# Side-chain replacements in a minibinder against a GNAT acetyltransferase

The target was a GNAT superfamily N-acetyltransferase from Actinomycetes: MSDIKIRRTVETDIPTVLKMGDDAVSWLVSQGRTGQWGEKPWTGNQAITQKMHARLTTCEFYLAEIDGEPAGALAVSREAQPYVAVAEEPELYVQFLITAGAFRGHGVGARLLAHARERAEAWGVAQVRVDCYAGDDRKLVAFYVSQGFAPIETFTVGEKNWPGQLLGYRL

The starting binder was a 69-residue miniprotein: QAPEEVEITVEVDGQPFTLEVWYDPEDEFQQFFLKYINRDPTPAQIQKTYAELRKALIALGLLNVSRRQ

A model of the two together, with the target as the first chain:
Amino acid sequence: MSDIKIRRTVETDIPTVLKMGDDAVSWLVSQGRTGQWGEKPWTGNQAITQKMHARLTTCEFYLAEIDGEPAGALAVSREAQPYVAVAEEPELYVQFLITAGAFRGHGVGARLLAHARERAEAWGVAQVRVDCYAGDDRKLVAFYVSQGFAPIETFTVGEKNWPGQLLGYRL
Amino acid sequence: QAPEEVEITVEVDGQPFTLEVWYDPEDEFQQFFLKYINRDPTPAQIQKTYAELRKALIALGLLNVSRRQ
């Protein structure tokens, strides 16, 4: 396991986060997997760029690095998104999680989720919740289950019926 | 393409909470970003405010979700 260092994301990191998204979308497209994040790059997309900047002030927004190289990012908040069931207890919600393709297999996703659980403990909340794309043979769902998350419910969002899975981790 | 903003006021614990809600109408994931503009909720009020916001977004036709048991 590589030494993964986690720090707060700053404004000058936003182009780096967008590049991770560009690479992730390109890789998914190369696999014929366009259901999760579509086909459009993130860099140069005004709405996605504004979304990343909003996370600097609405979330705890973290960057993971291996040997000074960006390896992933995590944004967490006390509020879920309205398209999932409202929590009955205070929570940490994972708003955004990405891993850099160059570090696939280095455990960056697991380390970022461990960090999220550490932050939830510090917040004194009862659970961590996350939603993910439920398509592609449920590969992302399996990842979260492997990290100790339990499925809560499935849902769809939007006119294209984006399939989602809500999961939870009790602290 | 440009995101849209709406102001939504919900009532929680007898008090109005006004939120500036930011979203992209073409966002397939229907993600919303919000900012409380007249007062900050307590941690317990966050849950209640989100429940009311969700109802308001559905009523306005801005949120389209379905669930299966």
């Amino acid at each position: 396991m590589s030494d993964i260092k986690i720090r707060r994301t700053v404004e000058t990191d936003i182009p780096t986060v967008l590049k991770m998204g560009d690479d992730a979308v390109s890789w998914l497209v190369s696999q014929g997997r366009t259901g999760q994040w579509g086909e459009k790059p993130w860099t140069g997309n005004q709405a996605i760029t504004q979304k990343m900047h909003a996370r600097l002030t609405t979330c705890e927004f973290y960057l993971a690095e291996i040997d000074g190289e960006p390896a992933g990012a995590l944004a967490v908040s006390r509020e879920a998104q309205p398209y999932v069931a409202v929590a009955e207890e205070p929570e940490l919600y994972v708003q955004f999680l990405i891993t850099a393709g160059a570090f696939r297999g280095h455990g960056v996703g697991a380390r970022l989720l461990a960090h999220a659980r550490e932050r939830a403990e510090a917040w004194g909340v009862a659970q961590v919740r996350v939603d993910c794309y439920a398509g592609d043979d449920r590969k992302l769902v399996a990842f979260y289950v492997s990290q100790g998350f339990a499925p809560i419910e499935t849902f769809t969002v939007g006119e294209k019926n984006w399939p989602g899975q809500l999961l939870g981790y009790r602290l | 393409q440009a995101p849209e903003e709406v102001e939504i006021t919900v009532e929680v614990d007898g008090q109005p909470f006004t939120l500036e809600v930011w979203y992209d109408p073409e966002d397939e994931f229907q993600q919303f970003f919000l900012k409380y503009i007249n007062r900050d909720p307590t941690p317990a009020q966050i849950q209640k405010t989100y429940a009311e916001l969700r109802k308001a977004l559905i009523a306005l036709g801005l949120l389209n979700v379905s669930r299966r048991q």

The site spanned a target helix carrying A47, Q50 and K51, a long loop from R78 to P90, and a strand and loop running from E153 to W162. Structures and outcomes alike were computed rather than measured, with each effect taken from a comparison of predicted interfaces. Each design was compared with the parent sequence, meaning the best binder up to that point.

## R68A

Binder R68, in the last strand, only grazed target T154. With alanine there, the design performed about the same as the parent sequence in silico. The pose shifted, and A68 lay against target P151, I152 and E153, pairing backbones with I152. Losses at the target helix may have offset those gains. R68 stayed.

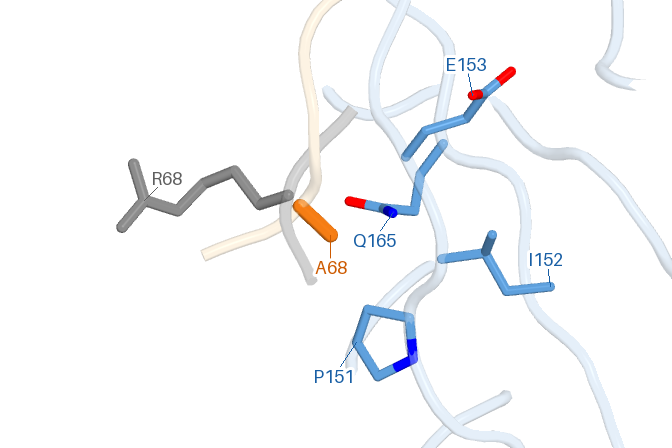
R68A near target P151, I152 and E153 (blue), with the old side chain in gray, the new one in orange and the old binder laid onto the new pose. Only one of the repeated predictions is pictured each time, with dashes for its possible hydrogen bonds; the text counts only contacts that most of the models share.

## F29R

Arginine replaced binder F29, a loop residue resting against target W37 and W162. This design outperformed the parent sequence by a wide margin in silico. R29 still touched W162, and it added a hydrogen bond to target Y83, another to the backbone of target D131, and a salt bridge with D131. It probably satisfied polar groups that a phenyl ring could not. F29R was carried forward.

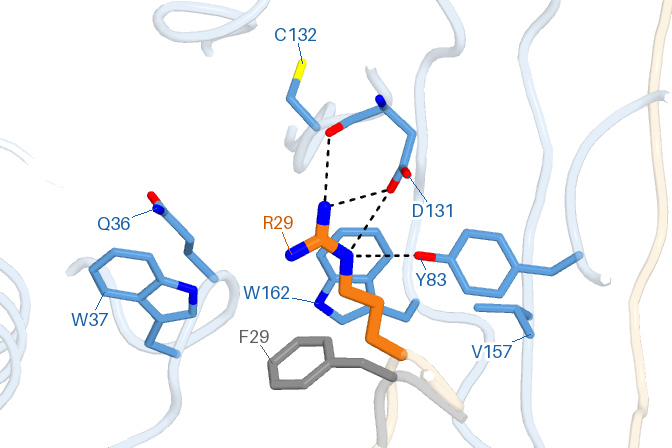
F29R among target W37, Y83, D131 and W162.

## Y50P

In the binder's helix, Y50 lay along target A80, Q81 and P82 and hydrogen-bonded to the Q81 backbone. Its replacement with proline underperformed badly in silico, and the binder could not be placed reliably. Proline lacks a backbone NH and likely disrupted the helix. The tyrosine stayed.

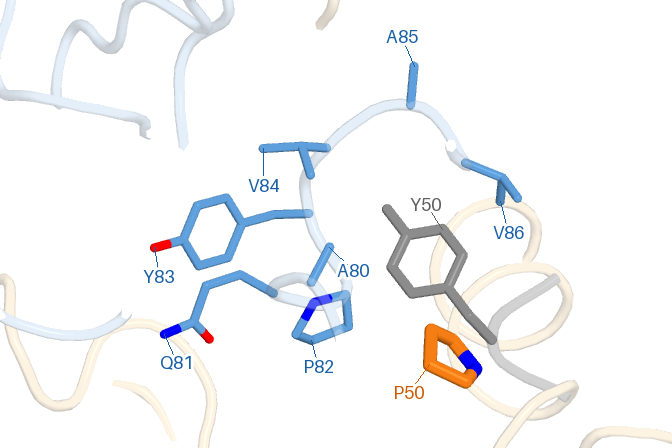
Y50P beside the target loop from A80 to V86.

## P3L

Binder P3, in the N-terminal loop, touched target Q46, A47 and Q50 before being changed to leucine. In silico, the design outperformed the parent sequence. L3 met target A47, Q50 and K51, and its backbone hydrogen-bonded to Q50, while binder D24 gained a salt bridge with K51. A freer backbone and a longer nonpolar side chain may have fitted this helix face better. P3L joined F29R in the parent sequence.

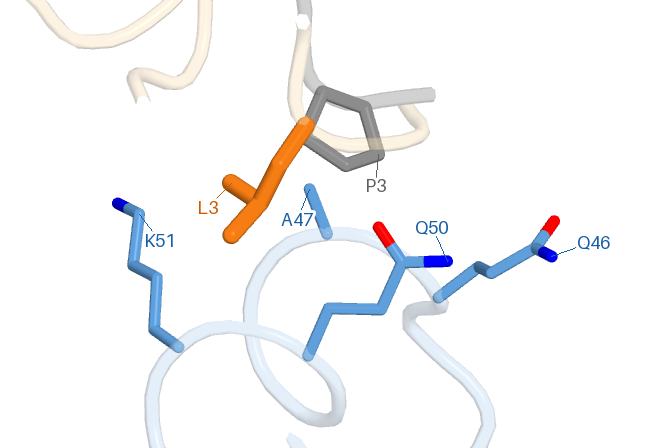
P3L against target Q46, A47, Q50 and K51.

## E28G

The binder's loop residue E28 formed a salt bridge with target K160. Putting glycine there gave a design that greatly underperformed in silico. G28 made a backbone hydrogen bond to target W162, but the pose moved and binder L3 lost target A47 and Q50. Removing the charge pair, loosening the loop, or both could have been responsible. E28 was retained.

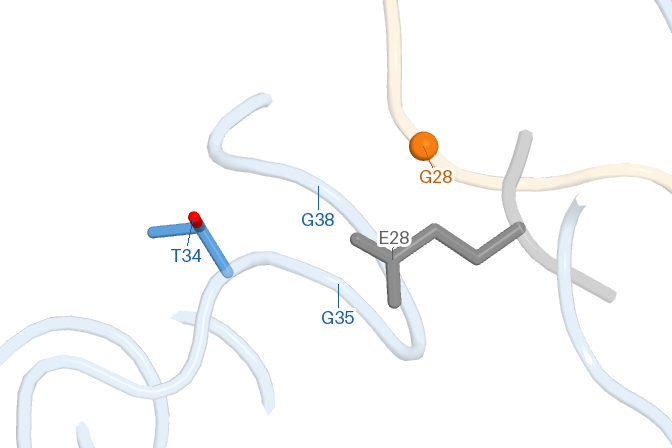
E28G near target T34, G35 and G38, with the old binder laid onto the new pose.

## L3D

Aspartate took the place of binder L3, which touched target A47, Q50 and K51. The result underperformed the parent sequence in silico. D3 made only a hydrogen bond to Q50, and binder D24 lost its salt bridge with K51. The short, charged side chain probably covered the helix less well, and leucine was kept.

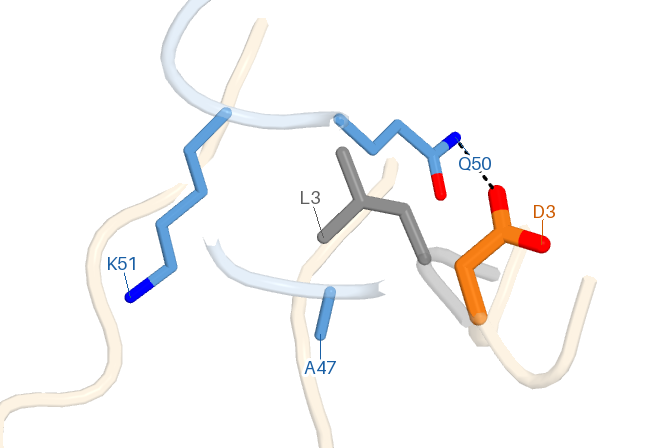
L3D beside target A47, Q50 and K51.

## R54F

From the binder's helix, R54 hydrogen-bonded to the backbone of target P82. A phenylalanine replacement underperformed by a large margin in silico. The ring contacted target P82 and Y83, but the binder shifted and its L3 lost contacts with the target helix. The arginine's hydrogen bond may have helped set the pose. R54 stayed.

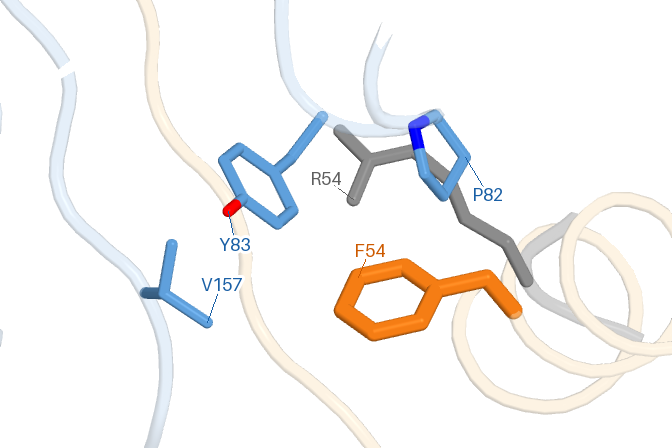
R54F near target P82, Y83 and V157, with the old binder laid onto the new pose.

## Y50F

In the parent sequence, binder Y50 now touched target A80, Q81, P82 and V86 and hydrogen-bonded to the backbones of target Q81 and V84. Replacing it with phenylalanine left performance essentially unchanged in silico. F50 lay along target E79 through P82 without those bonds, suggesting that the hydroxyl brought little net benefit. The replacement was not kept.

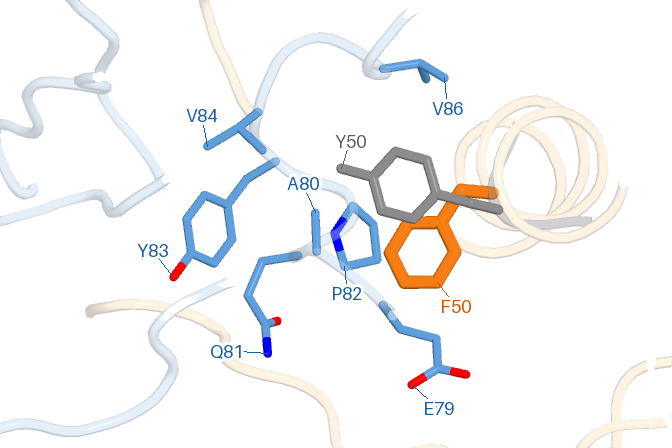
Y50F alongside target E79, A80, Q81, P82 and V84.

## S66V

Binder S66, in the last strand, paired its backbone with that of target T156. A design with valine here ran level with the parent sequence in silico. V66 made the same hydrogen bond, probably because the pairing asked little of the side chain. Serine remained.

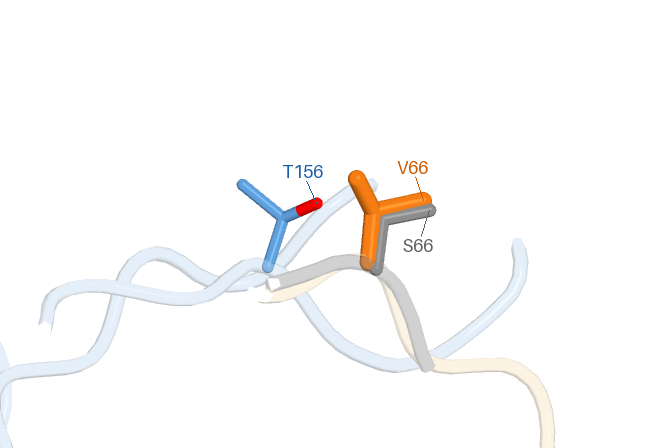
S66V next to target T156.

## R29L

Leucine replaced binder R29, which made polar contacts with target Y83 and D131 and leaned on target W162. The design fell far short of the parent sequence in silico. L29 still touched both aromatic residues but made none of the polar bonds, so nonpolar contact alone appeared insufficient. R29 was kept.

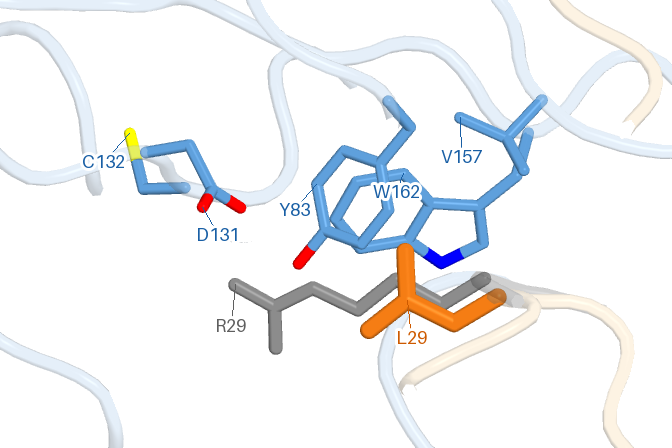
R29L among target Y83, D131 and W162.

## Q31N

Binder Q31, a loop residue against target Q81 and Y83, was shortened to asparagine. This replacement underperformed in silico. N31 touched target K51 instead, and nearby binder R29 lost its hydrogen bonds and salt bridge at target Y83 and D131. Glutamine may have helped hold the loop in position for those bonds, and it stayed.

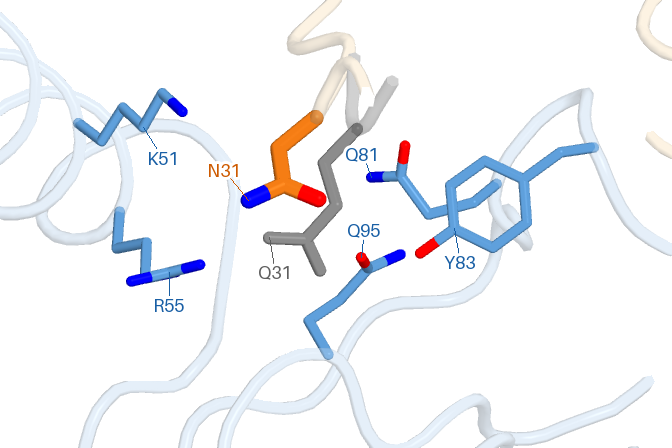
Q31N with target K51, Q81 and Y83.

## R68E

By now, binder R68 shared a backbone hydrogen bond with target T154. Reversing its charge with glutamate made no appreciable difference in silico. E68 preserved the bond, consistent with a position that worked through its main chain. The parent sequence kept arginine.

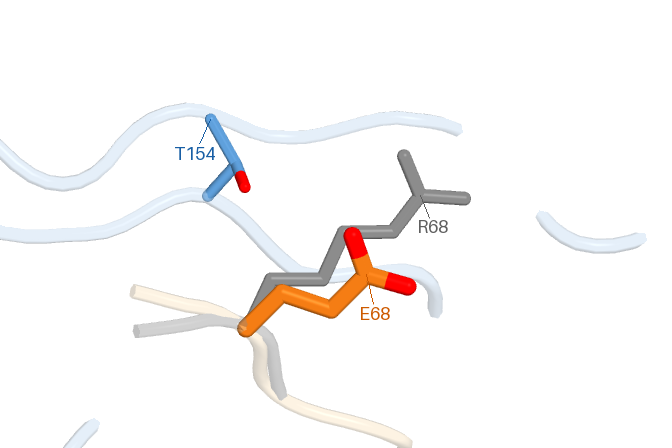
R68E next to target T154.

## R29W

Binder R29, the partner of target Y83, D131 and W162, was changed to tryptophan. In silico, the design underperformed heavily. W29 settled against target W37 and W162, as the original phenylalanine had, with no bond to Y83 or D131. The bulky ring apparently could not present its NH to either. Arginine stayed.

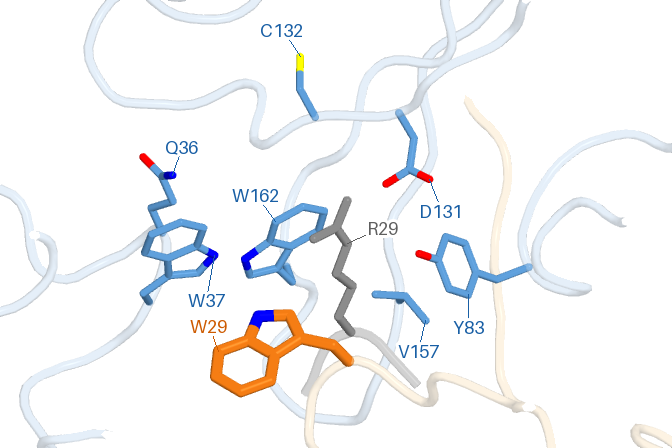
R29W among target W37, Y83, D131 and W162.

## S66T

Threonine replaced binder S66, the backbone partner of target T156. The design roughly matched the parent sequence in silico. T66 kept the pairing, as valine had, again suggesting tolerance for different side chains. It was not carried forward.

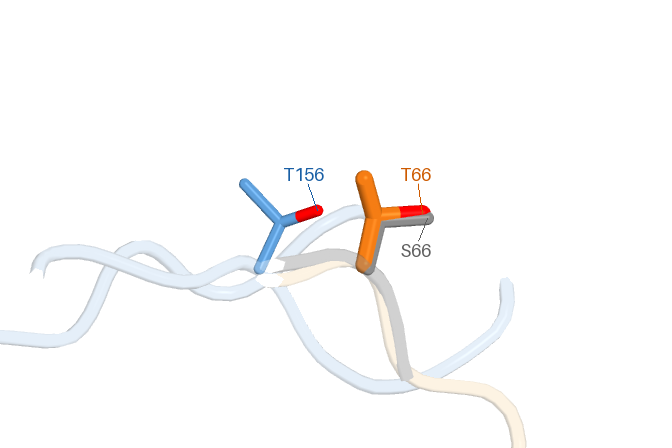
S66T next to target T156.

## F33D

From the binder's third strand, F33 covered target K51, A54 and R55. An aspartate replacement underperformed severely in silico. D33 formed a salt bridge with K51, but the pose changed and binder L3 lost target Q50 and K51. The new charge pair probably could not make up for the ring's broad contact with the helix. F33 was retained.

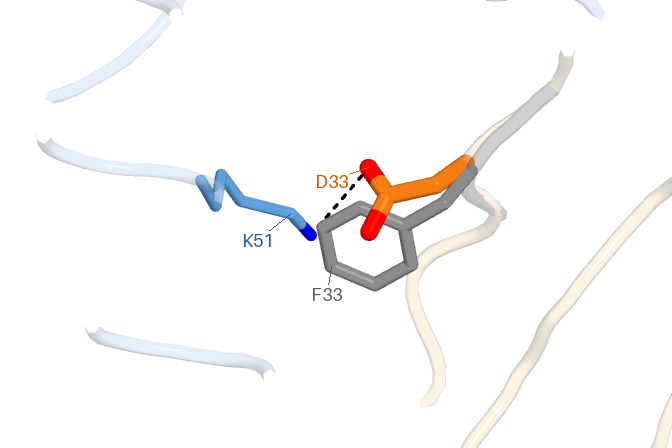
F33D near target K51, with the old binder laid onto the new pose.

## Y50V

Valine replaced binder Y50, which spread over target A80, Q81, P82 and V86 and hydrogen-bonded to that loop's backbone. The design outperformed the parent sequence in silico. V50 touched only target E79, so the contacts did not explain the gain, though a smaller side chain may have eased crowding. Y50V was carried forward.

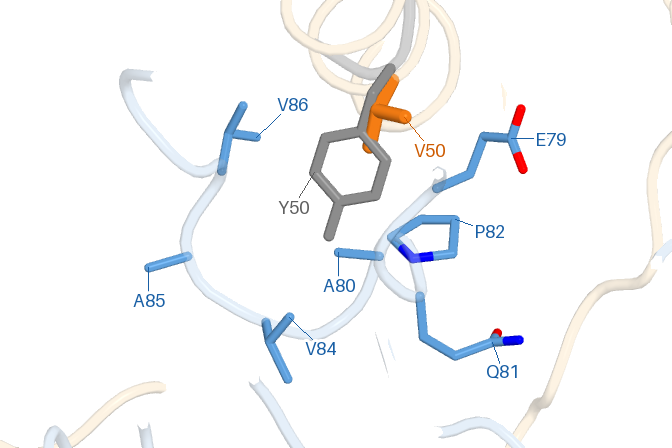
Y50V alongside target E79, A80, Q81, P82 and V86.

## R29N

Binder R29, still engaging target Y83, D131 and W162, was exchanged for asparagine. This design greatly underperformed the new parent sequence in silico, and no dependable pose emerged. Although polar, asparagine may have been too small to span those partners. R29 remained.

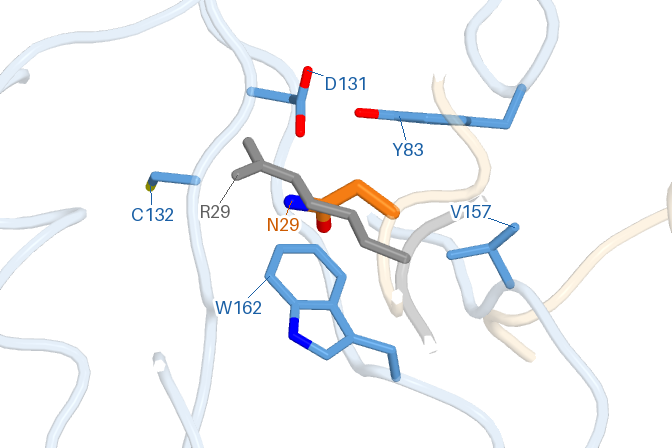
R29N near target Y83, D131 and W162, with the variant laid onto the earlier design's pose.

## R29H

Histidine replaced binder R29, with its salt bridge to target D131 and contacts with target Y83 and W162. The two designs performed about equally in silico. H29 hydrogen-bonded to both Y83 and D131 and still touched W162, suggesting that reaching these partners mattered more than the salt bridge itself. The parent sequence kept arginine.

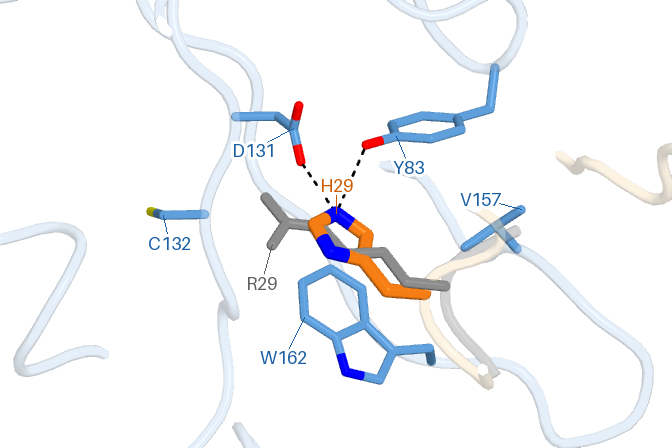
R29H among target Y83, D131 and W162.

## The best design: P3L, F29R and Y50V

The top-ranked design far outperformed the starting binder in silico, and its interface was predicted with confidence.

Its sequence was: QALEEVEITVEVDGQPFTLEVWYDPEDERQQFFLKYINRDPTPAQIQKTVAELRKALIALGLLNVSRRQ

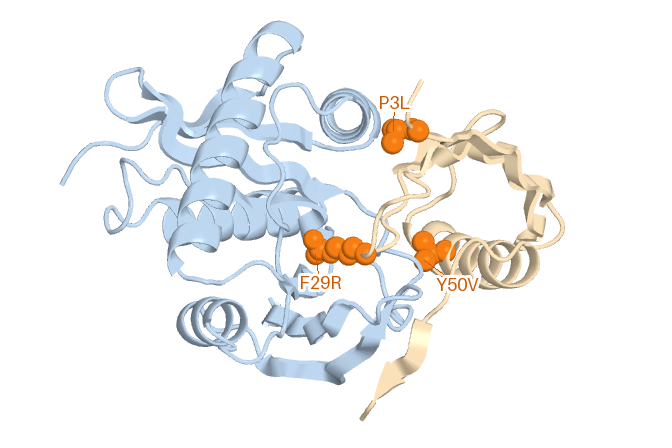
The whole final complex, with the target in pale blue, the binder in pale orange and the side chains of L3, R29 and V50 as orange spheres.

## What this target wants from a binder

At binder position 29, the predictions favored arginine or histidine, which could hydrogen-bond to target Y83 and D131 while touching W162. Phenylalanine, leucine, tryptophan and asparagine all fared far worse. In the same binder loop, they preferred E28, paired with target K160, to glycine, and Q31 to the shorter asparagine.

Against the target helix around K51, the predictions favored the binder's nonpolar L3 and F33. Aspartate was a residue to avoid at both positions, even though it made polar contacts, and proline also trailed leucine at position 3.

Along the target's long loop, they favored binder R54, with its hydrogen bond to the P82 backbone, over phenylalanine. At binder position 50, compact valine ranked above tyrosine and phenylalanine, with proline far below. Binder positions 66 and 68 tolerated every replacement tried, so the target's strand appeared to ask mainly for backbone pairing there.